Side-chain swaps in a minibinder against TusB

The target was TusB, a subunit of a sulfurtransferase complex from Gammaproteobacteria, and the binder was an 89-residue miniprotein. All structures and outcomes described here came from computer models, and none was checked by experiment.

Target sequence: MLHLVQSREGLAKCKAFVQSGDDVVFIGDGVICSEQFSDCRVFIQTDDAMRCGVPIGDESKYCDMAELVELVALHDQSVSWS

Starting binder: MSFEELIEYLPNVAPLKIDKPYDSPEEAKRFVEEAARKAKKVRPGIKFNIVEIEPSEDGEGLELLEIYFKLPEGEEEVLERIRRAIEAQ

The predicted pose of the binder on its target:
């Protein structure tokens, strides 16, 4: 499953939903509260990170819009946490 | 911005408005998984969805807002059949 985290409130709810092997992408204003998950790949949307001035750590990957579309297509389901 | 932009980039994506509150993420997860199964029964080979969830107005629960399905152009009646299947629970 792919999780699109748009906010700090969304992150808090998302944590109870995320399972090992899921992907997590921080988008929108959610990039400000980005964090790592031990058993998940974590991505940060490039344009939103630049807009918000968020540096990306070594364990995170940038994900532009084209890559985000591809991530969505790879998963049968995605959840956006507003 | 990015979520709305993402939806604009996904071809043949049609929204299904749900507006259903949940008390827990586990309850929401079960609904989302069941909704996906019901959609596949109506349209075998349906790819996808993005489910939009936000906190409820009181901040304690969750509200399922929309499910976005990837449907071929001109298949709006399929979306209505999917809605009925999901709501028949």
């Amino acid at each position: 499953m792919l999780h699109l985290v748009q906010s700090r409130e969304g992150l808090a709810k998302c944590k109870a939903f995320v399972q090992s092997g899921d992907d997590v992408v921080f988008i929108g204003d959610g990039v400000i509260c980005s964090e790592q998950f031990s058993d998940c790949r974590v991505f940060i949307q490039t344009d939103d990170a630049m807009r918000c001035g968020v540096p990306i750590g070594d364990e995170s990957k940038y994900c532009d819009m084209a890559e985000l579309v591809e991530l969505v297509a790879l998963h049968d389901q995605s959840v956006s946490w507003s | 911005m990015s979520f709305e932009e993402l939806i604009e980039y996904l071809p043949n994506v049609a929204p299904l408005k749900i507006d259903k509150p949940y008390d827990s993420p586990e309850e929401a997860k079960r609904f989302v998984e069941e909704a996906a199964r019901k959609a596949k029964k109506v349209r075998p080979g349906i790819k996808f969805n993005i489910v939009e969830i936000e906190p409820s107005e009181d901040g304690e629960g969750l509200e399922l807002l929309e499910i976005y399905f990837k449907l071929p152009e001109g298949e709006e009646e399929v979306l209505e059949r999917i809605r009925r299947a999901i709501e028949a629970q």

The site spanned helices and strands of the target. In the starting model, the binder's first helix lay against a nonpolar patch formed by the target's Met65, Leu68, Val69 and Val72, and its second helix approached the target's Phe17. The binder's second strand paired, backbone to backbone, with the target segment from Asp76 to Ser82. Each variant was made from the best design so far and compared with it.

1. P25V and K29M, both in the binder's second helix, outperformed the starting design in silico. Pro25 had touched the target's Ala16 and Phe17, whereas valine reached Lys13, Phe17 and Trp81. Methionine gave up the lysine's hydrogen bond to the target's Gln19 but kept Phe17 and added Val79 and Trp81. Covering this largely nonpolar surface probably helped, though the credit could not be divided. Both swaps were carried forward.

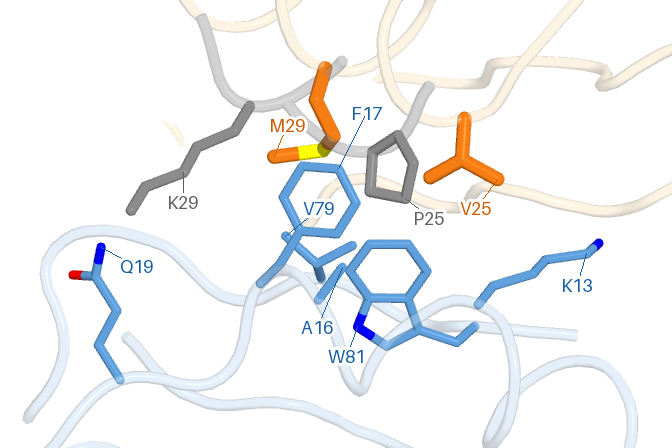
P25V and K29M near the target's Phe17, Val79 and Trp81, with old side chains in gray, new ones in orange and target residues in blue. Here and below, any dashes link polar atoms that lie close in one sampled model; the text counts only contacts that most of the models share.

2. With L10H, E26M and E63Q, the design ranked lower. His10, in a binder loop, still touched the target's Val69 and Val72, but was more polar than leucine. Met26 made fuller contact with the target's Phe17. Gln63, in the third strand, lost the glutamate's salt bridge to the target's Lys13. Either that loss or the polar ring beside the valines may have outweighed the added packing.

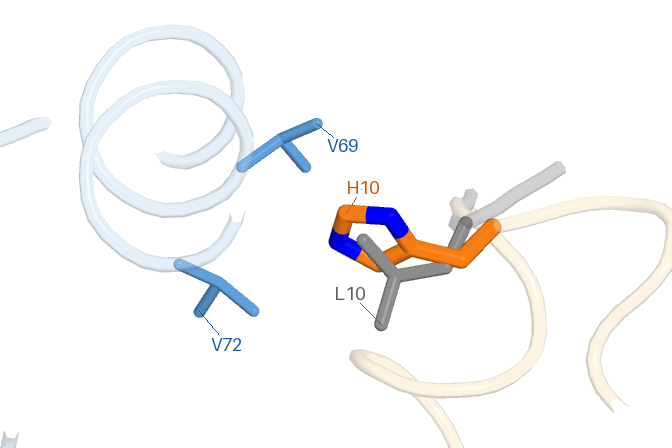
L10H beside the target's Val69 and Val72.

3. K17R with F48I left the ranking about the same. Binder position 17 made no lasting target contact with either side chain. In the second strand, Phe48 had only grazed the target's Asp76, and Ile48 formed a backbone hydrogen bond with it, while the binder's Glu52 lost its bond to the target's Gln6. Neither swap was kept.

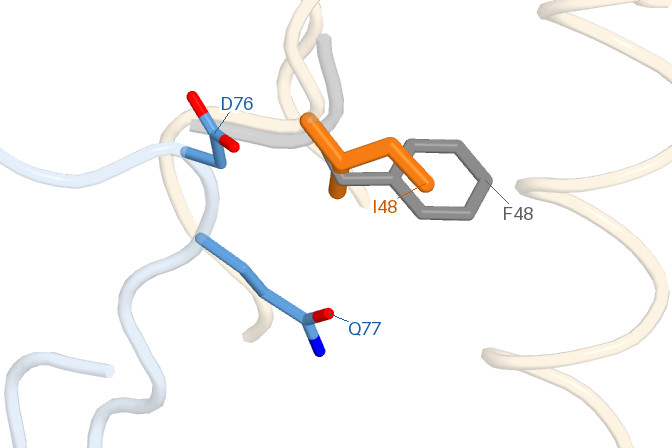
F48I near the target's Asp76 and Gln77.

4. The calculation neither favored nor disfavored F48L with N49D. Leu48 rested against the target's Gln77, and Asp49 retained the asparagine's backbone bond to the target's Ser78. Such a bond needs no particular side chain, which may explain why the new charge was tolerated.

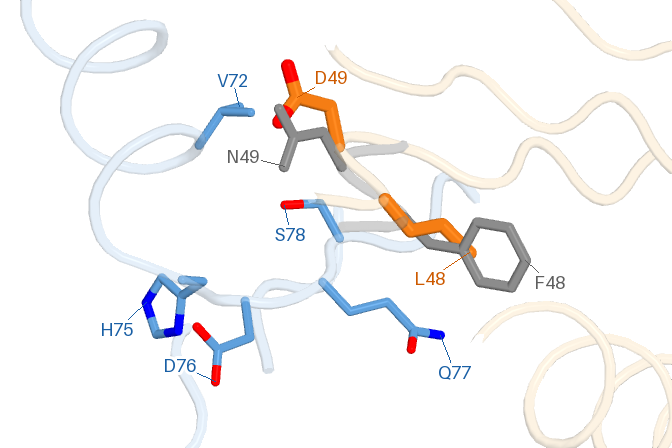
F48L and N49D along the target segment from His75 to Ser78.

5. F3Q, in the first helix, was predicted to bind more weakly. The phenylalanine had nestled among the target's Leu4, Gln6, Ile27 and Ser80, and glutamine replaced that packing with a hydrogen bond to Ser80. As this swap came alone, it suggested that filling the space with a nonpolar ring mattered more than adding a polar bond.

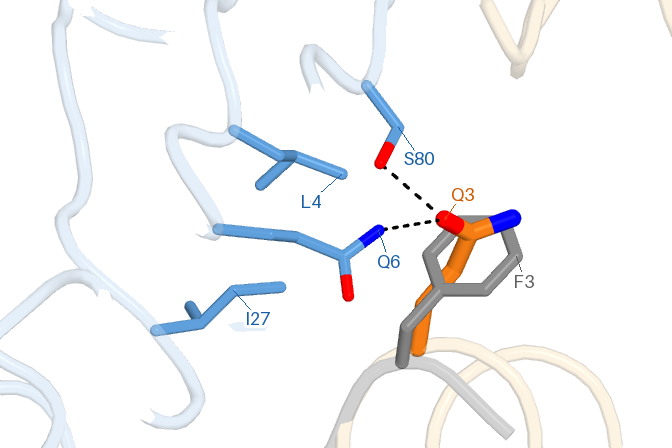
F3Q among the target's Leu4, Gln6, Ile27 and Ser80.

6. The second-strand pair K47N and I50T underperformed in silico. Position 47 merely brushed the target's Asp76, before and after. Ile50 had leaned on the target's Val72, but the smaller, more polar threonine touched Ser78 instead. Losing nonpolar cover on Val72 was the likelier cause, although it was not isolated.

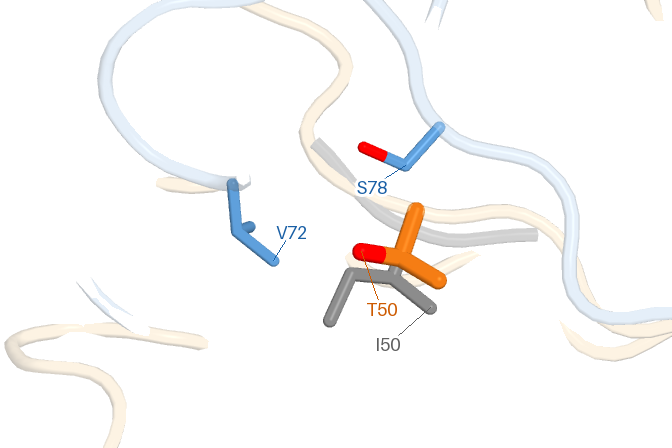
I50T with the target's Val72 and Ser78.

7. E5K, L6Y and K47R were together disfavored by the calculation. Lys5 lost the glutamate's contact with the target's Met65. Leu6 had spanned the target's Met65, Leu68, Val69 and Val72; tyrosine left both valines, reached Ile27 and hydrogen-bonded to Asp48. Arg47 gained a salt bridge to the target's Asp76 and a bond to the Ala73 backbone. These polar gains apparently did not repay the disturbed packing of the first helix.

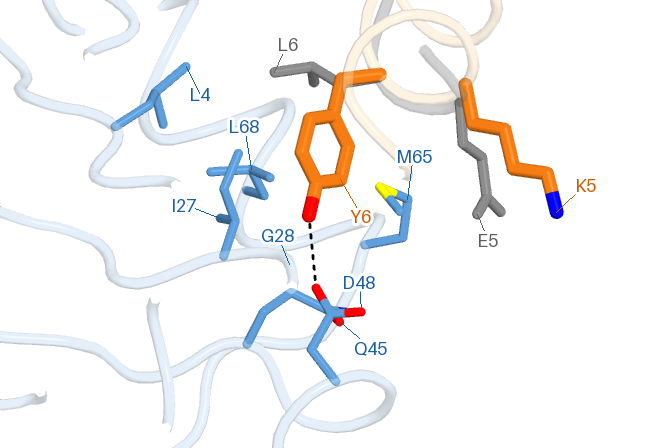
E5K and L6Y near the target's Ile27, Asp48, Met65 and Leu68.

8. A variant carrying E26D, N49E and I53R ranked far lower. The model could not place this binder reliably, so its contacts could not be read. Ile53 had lain against the target's Val79 and Trp81 while pairing with the Ser80 and Ser82 backbone. A charged arginine would plausibly fit poorly there, but the acidic replacements at 26 and 49 may also have contributed.

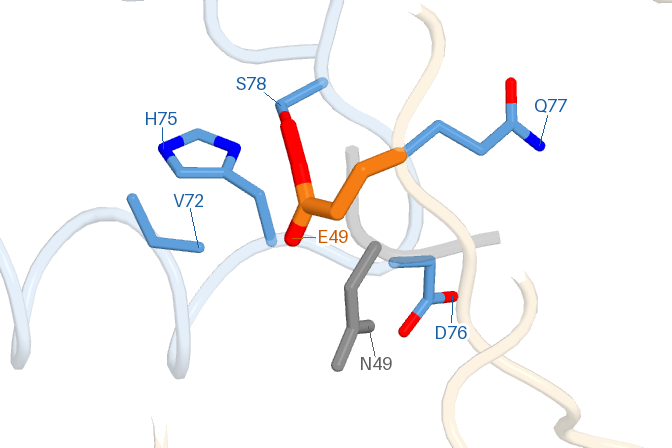
N49E and the target's Val72, Asp76 and Ser78.

9. L6D with I53M was predicted to weaken binding. Asp6 kept only Met65 from the target's nonpolar patch and brought its negative charge close to the target's Asp48. Met53 scarcely reached the target's Val79, and lacked the isoleucine's Trp81 contact and backbone bonds. Both the helix and the strand lost contacts, so either swap could have been responsible.

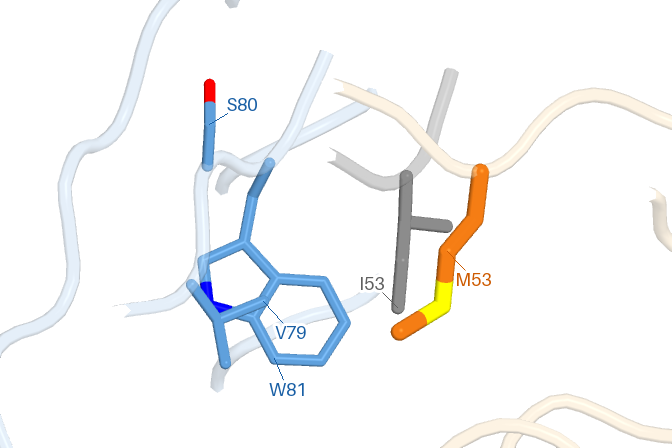
I53M beside the target's Val79, Ser80 and Trp81.

10. M1G, F48I and N49R outperformed the best design so far by a large margin in silico. Binder position 1 had no stable target contact in either form, and Ile48 now met the target's Gln77. Arg49 preserved the backbone pairing with the target's Ser78, lay against Val72 and hydrogen-bonded to the His75 backbone. Arginine suits such a spot because it has both a hydrocarbon stem and a hydrogen-bonding tip. F48I had brought no gain in variant 3, which pointed toward Arg49 without isolating it. All three swaps were carried forward.

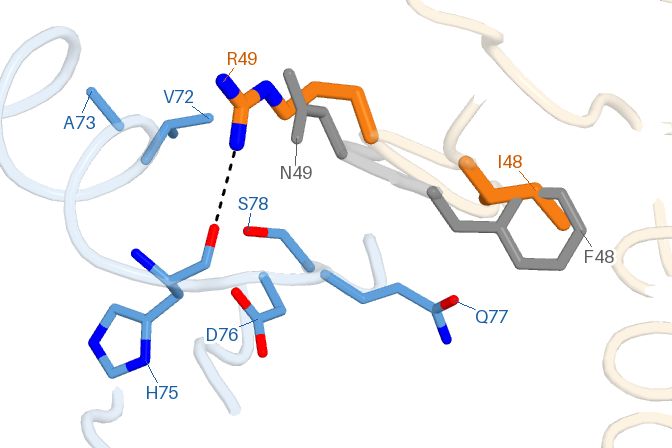
F48I and N49R near the target's Val72, His75, Gln77 and Ser78.

11. M29L was predicted to bind more tightly. Both side chains touched the target's Phe17, and the only added contact lay elsewhere, between the binder's Phe3 and the target's Ile27. The contacts therefore explained little, though the less flexible leucine may have seated better against the ring. This swap was carried forward.

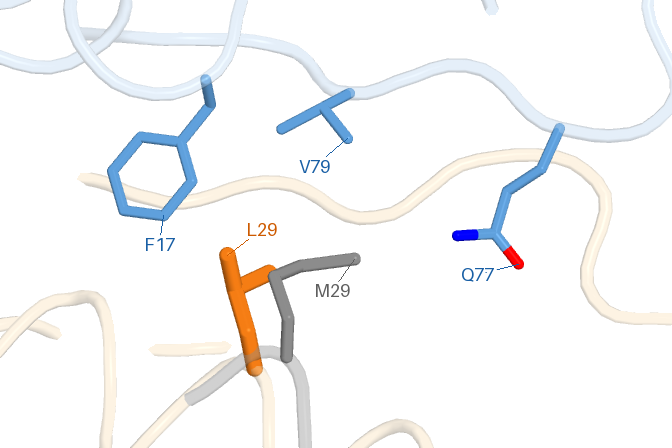
M29L with the target's Phe17, Gln77 and Val79.

12. Y9H, in the first helix, ranked about level with the best design so far. Histidine touched the target's Met65 and Val69, just as tyrosine had, so a smaller ring seemed sufficient here. The tyrosine stayed.

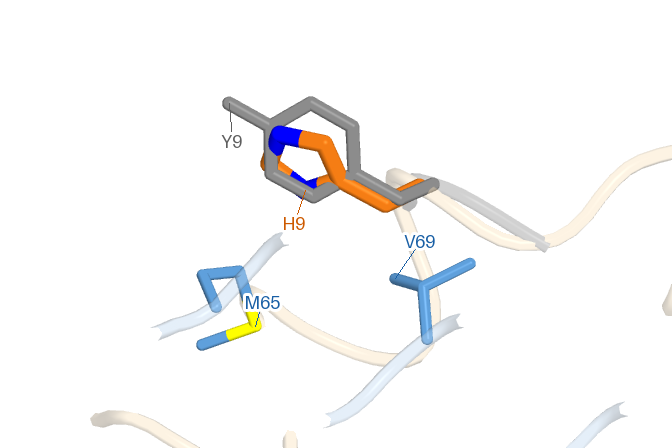
Y9H against the target's Met65 and Val69.

13. V51A, E52V and P55F, all in the second strand, made little difference to the ranking. Ala51 kept the backbone bonds to the target's Ser78 and Ser80, and Val52 still touched Ser80. Where proline had met only the target's Ser82, Phe55 reached Glu9, Gly10, Lys13 and Trp81 and paired with the Ser82 backbone. Losses elsewhere, including that between the binder's Phe3 and the target's Leu4, may have offset these gains. None of the swaps was kept.

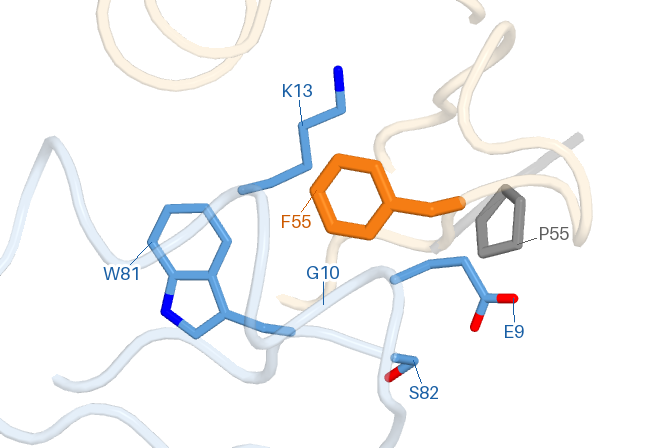
P55F among the target's Glu9, Gly10, Lys13, Trp81 and Ser82.

14. I48N was strongly disfavored by the calculation. Asparagine abandoned the isoleucine's contact with the target's Gln77 and hydrogen-bonded to the backbone of Val72 and His75. The neighboring binder residue, Arg49, gained polar bonds but came away from the target's Val72. Since phenylalanine, leucine and isoleucine had all been tolerated at 48, a nonpolar side chain there probably helped hold the strand in position.

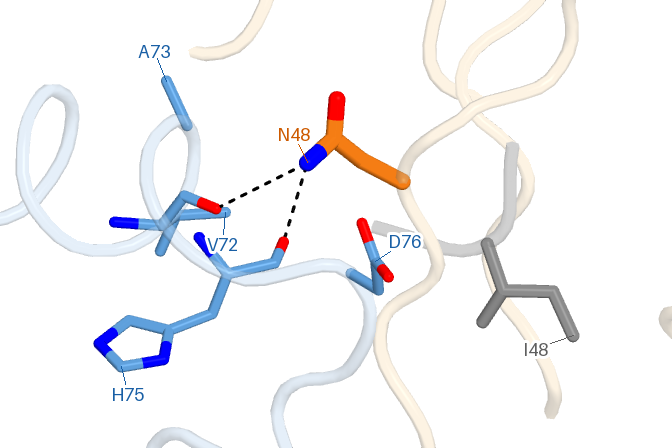
I48N near the target's Val72, His75 and Asp76, with the old binder laid onto the new pose.

15. Combining F3H and L29G lowered the ranking. His3 touched the target's Gln6 and hydrogen-bonded to Ser80, but lost Leu4 and Ile27, much as glutamine had in variant 5. Gly29 had no side chain to offer the target's Phe17, and glycine also tends to destabilize helices. Both swaps removed nonpolar contact, and their effects could not be separated.

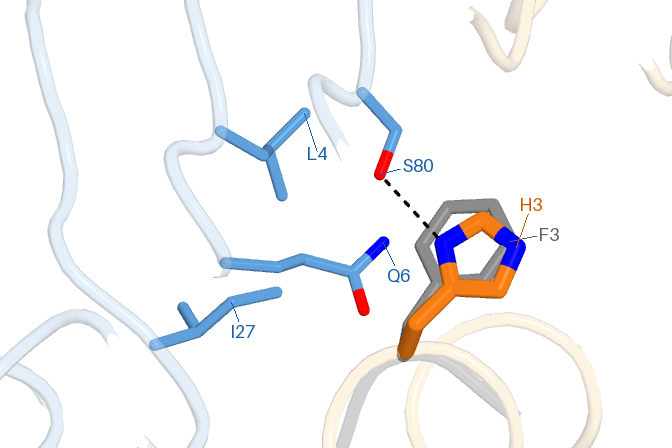
F3H among the target's Leu4, Gln6, Ile27 and Ser80.

16. P55L left the predicted binding essentially unchanged. Leucine reached the target's Glu9 and Lys13 and, having the amide hydrogen that proline lacks, could bond to the Ser82 backbone. Other contacts slipped, including that of the binder's Phe3 with the target's Ile27. As in variant 13, more contact at this end of the strand brought no net benefit, and the proline stayed.

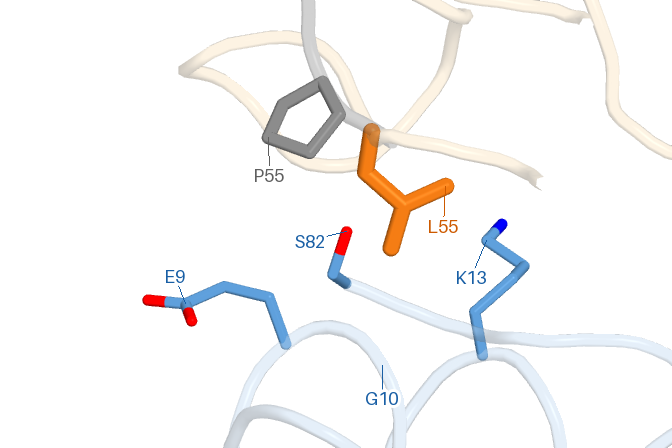
P55L near the target's Glu9, Lys13 and Ser82.

17. S2W with R49Y was predicted to bind far more weakly. Tryptophan traded the serine's hydrogen bond to the target's Asp48 for contact with Ile27, Gly28, Gln45, Met65 and Leu68. Its bulk may have displaced the first helix, since the binder's Phe3 lost the target's Leu4 and Ile27, and its Leu6 lost Val69. Tyr49 kept the target's Val72 and the Ser78 pairing but lacked the arginine's bond to the His75 backbone. Either change might have driven the drop.

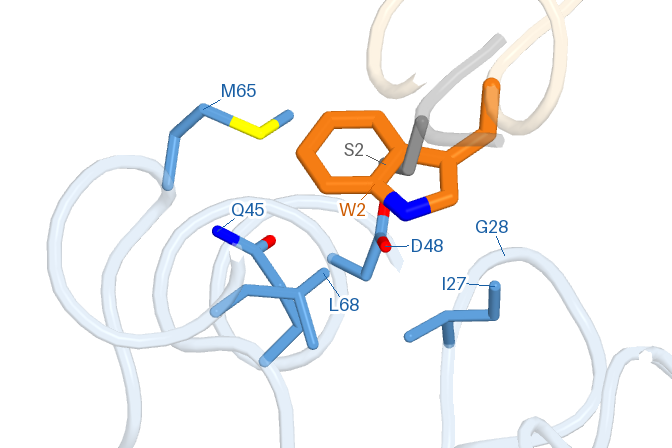
S2W among the target's Ile27, Gln45, Asp48, Met65 and Leu68.

The best design overall was variant 11, which accumulated M1G, P25V, K29L (by way of methionine), F48I and N49R. It ranked far higher than the start, and its interface was predicted with confidence.

Final binder: GSFEELIEYLPNVAPLKIDKPYDSVEEALRFVEEAARKAKKVRPGIKIRIVEIEPSEDGEGLELLEIYFKLPEGEEEVLERIRRAIEAQ

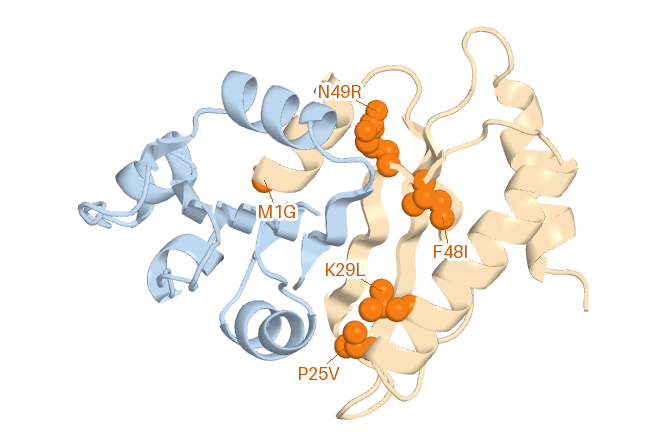
The whole final complex, with the target in pale blue, the binder in pale orange and side chains that differ from the start as orange spheres.

For this target, the predictions favored nonpolar packing on either side of a backbone-paired strand. In the binder's first helix, they favored phenylalanine at 3, against the target's Leu4 and Ile27, and leucine at 6, on the patch from Met65 to Val72, with a small serine at 2 bonding to Asp48. In the second helix, valine at 25 and leucine at 29 covered the target's Phe17. Along the strand, the favored design had a nonpolar residue at 48, arginine at 49 reaching the target's Val72 and His75, and isoleucines at 50 and 53, the latter against Trp81. It also retained the salt bridge from the binder's Glu63 to the target's Lys13. Binder positions 9, 51, 52 and 55 tolerated the replacements tried.

The clearest thing to avoid, according to the predictions, was a polar side chain at binder position 3 or 48, even one that gained hydrogen bonds. With less certainty, because those swaps came in groups, the calculation also disfavored bulk at 2, tyrosine or aspartate at 6, glycine at 29, and replacement of the isoleucines at 50 and 53.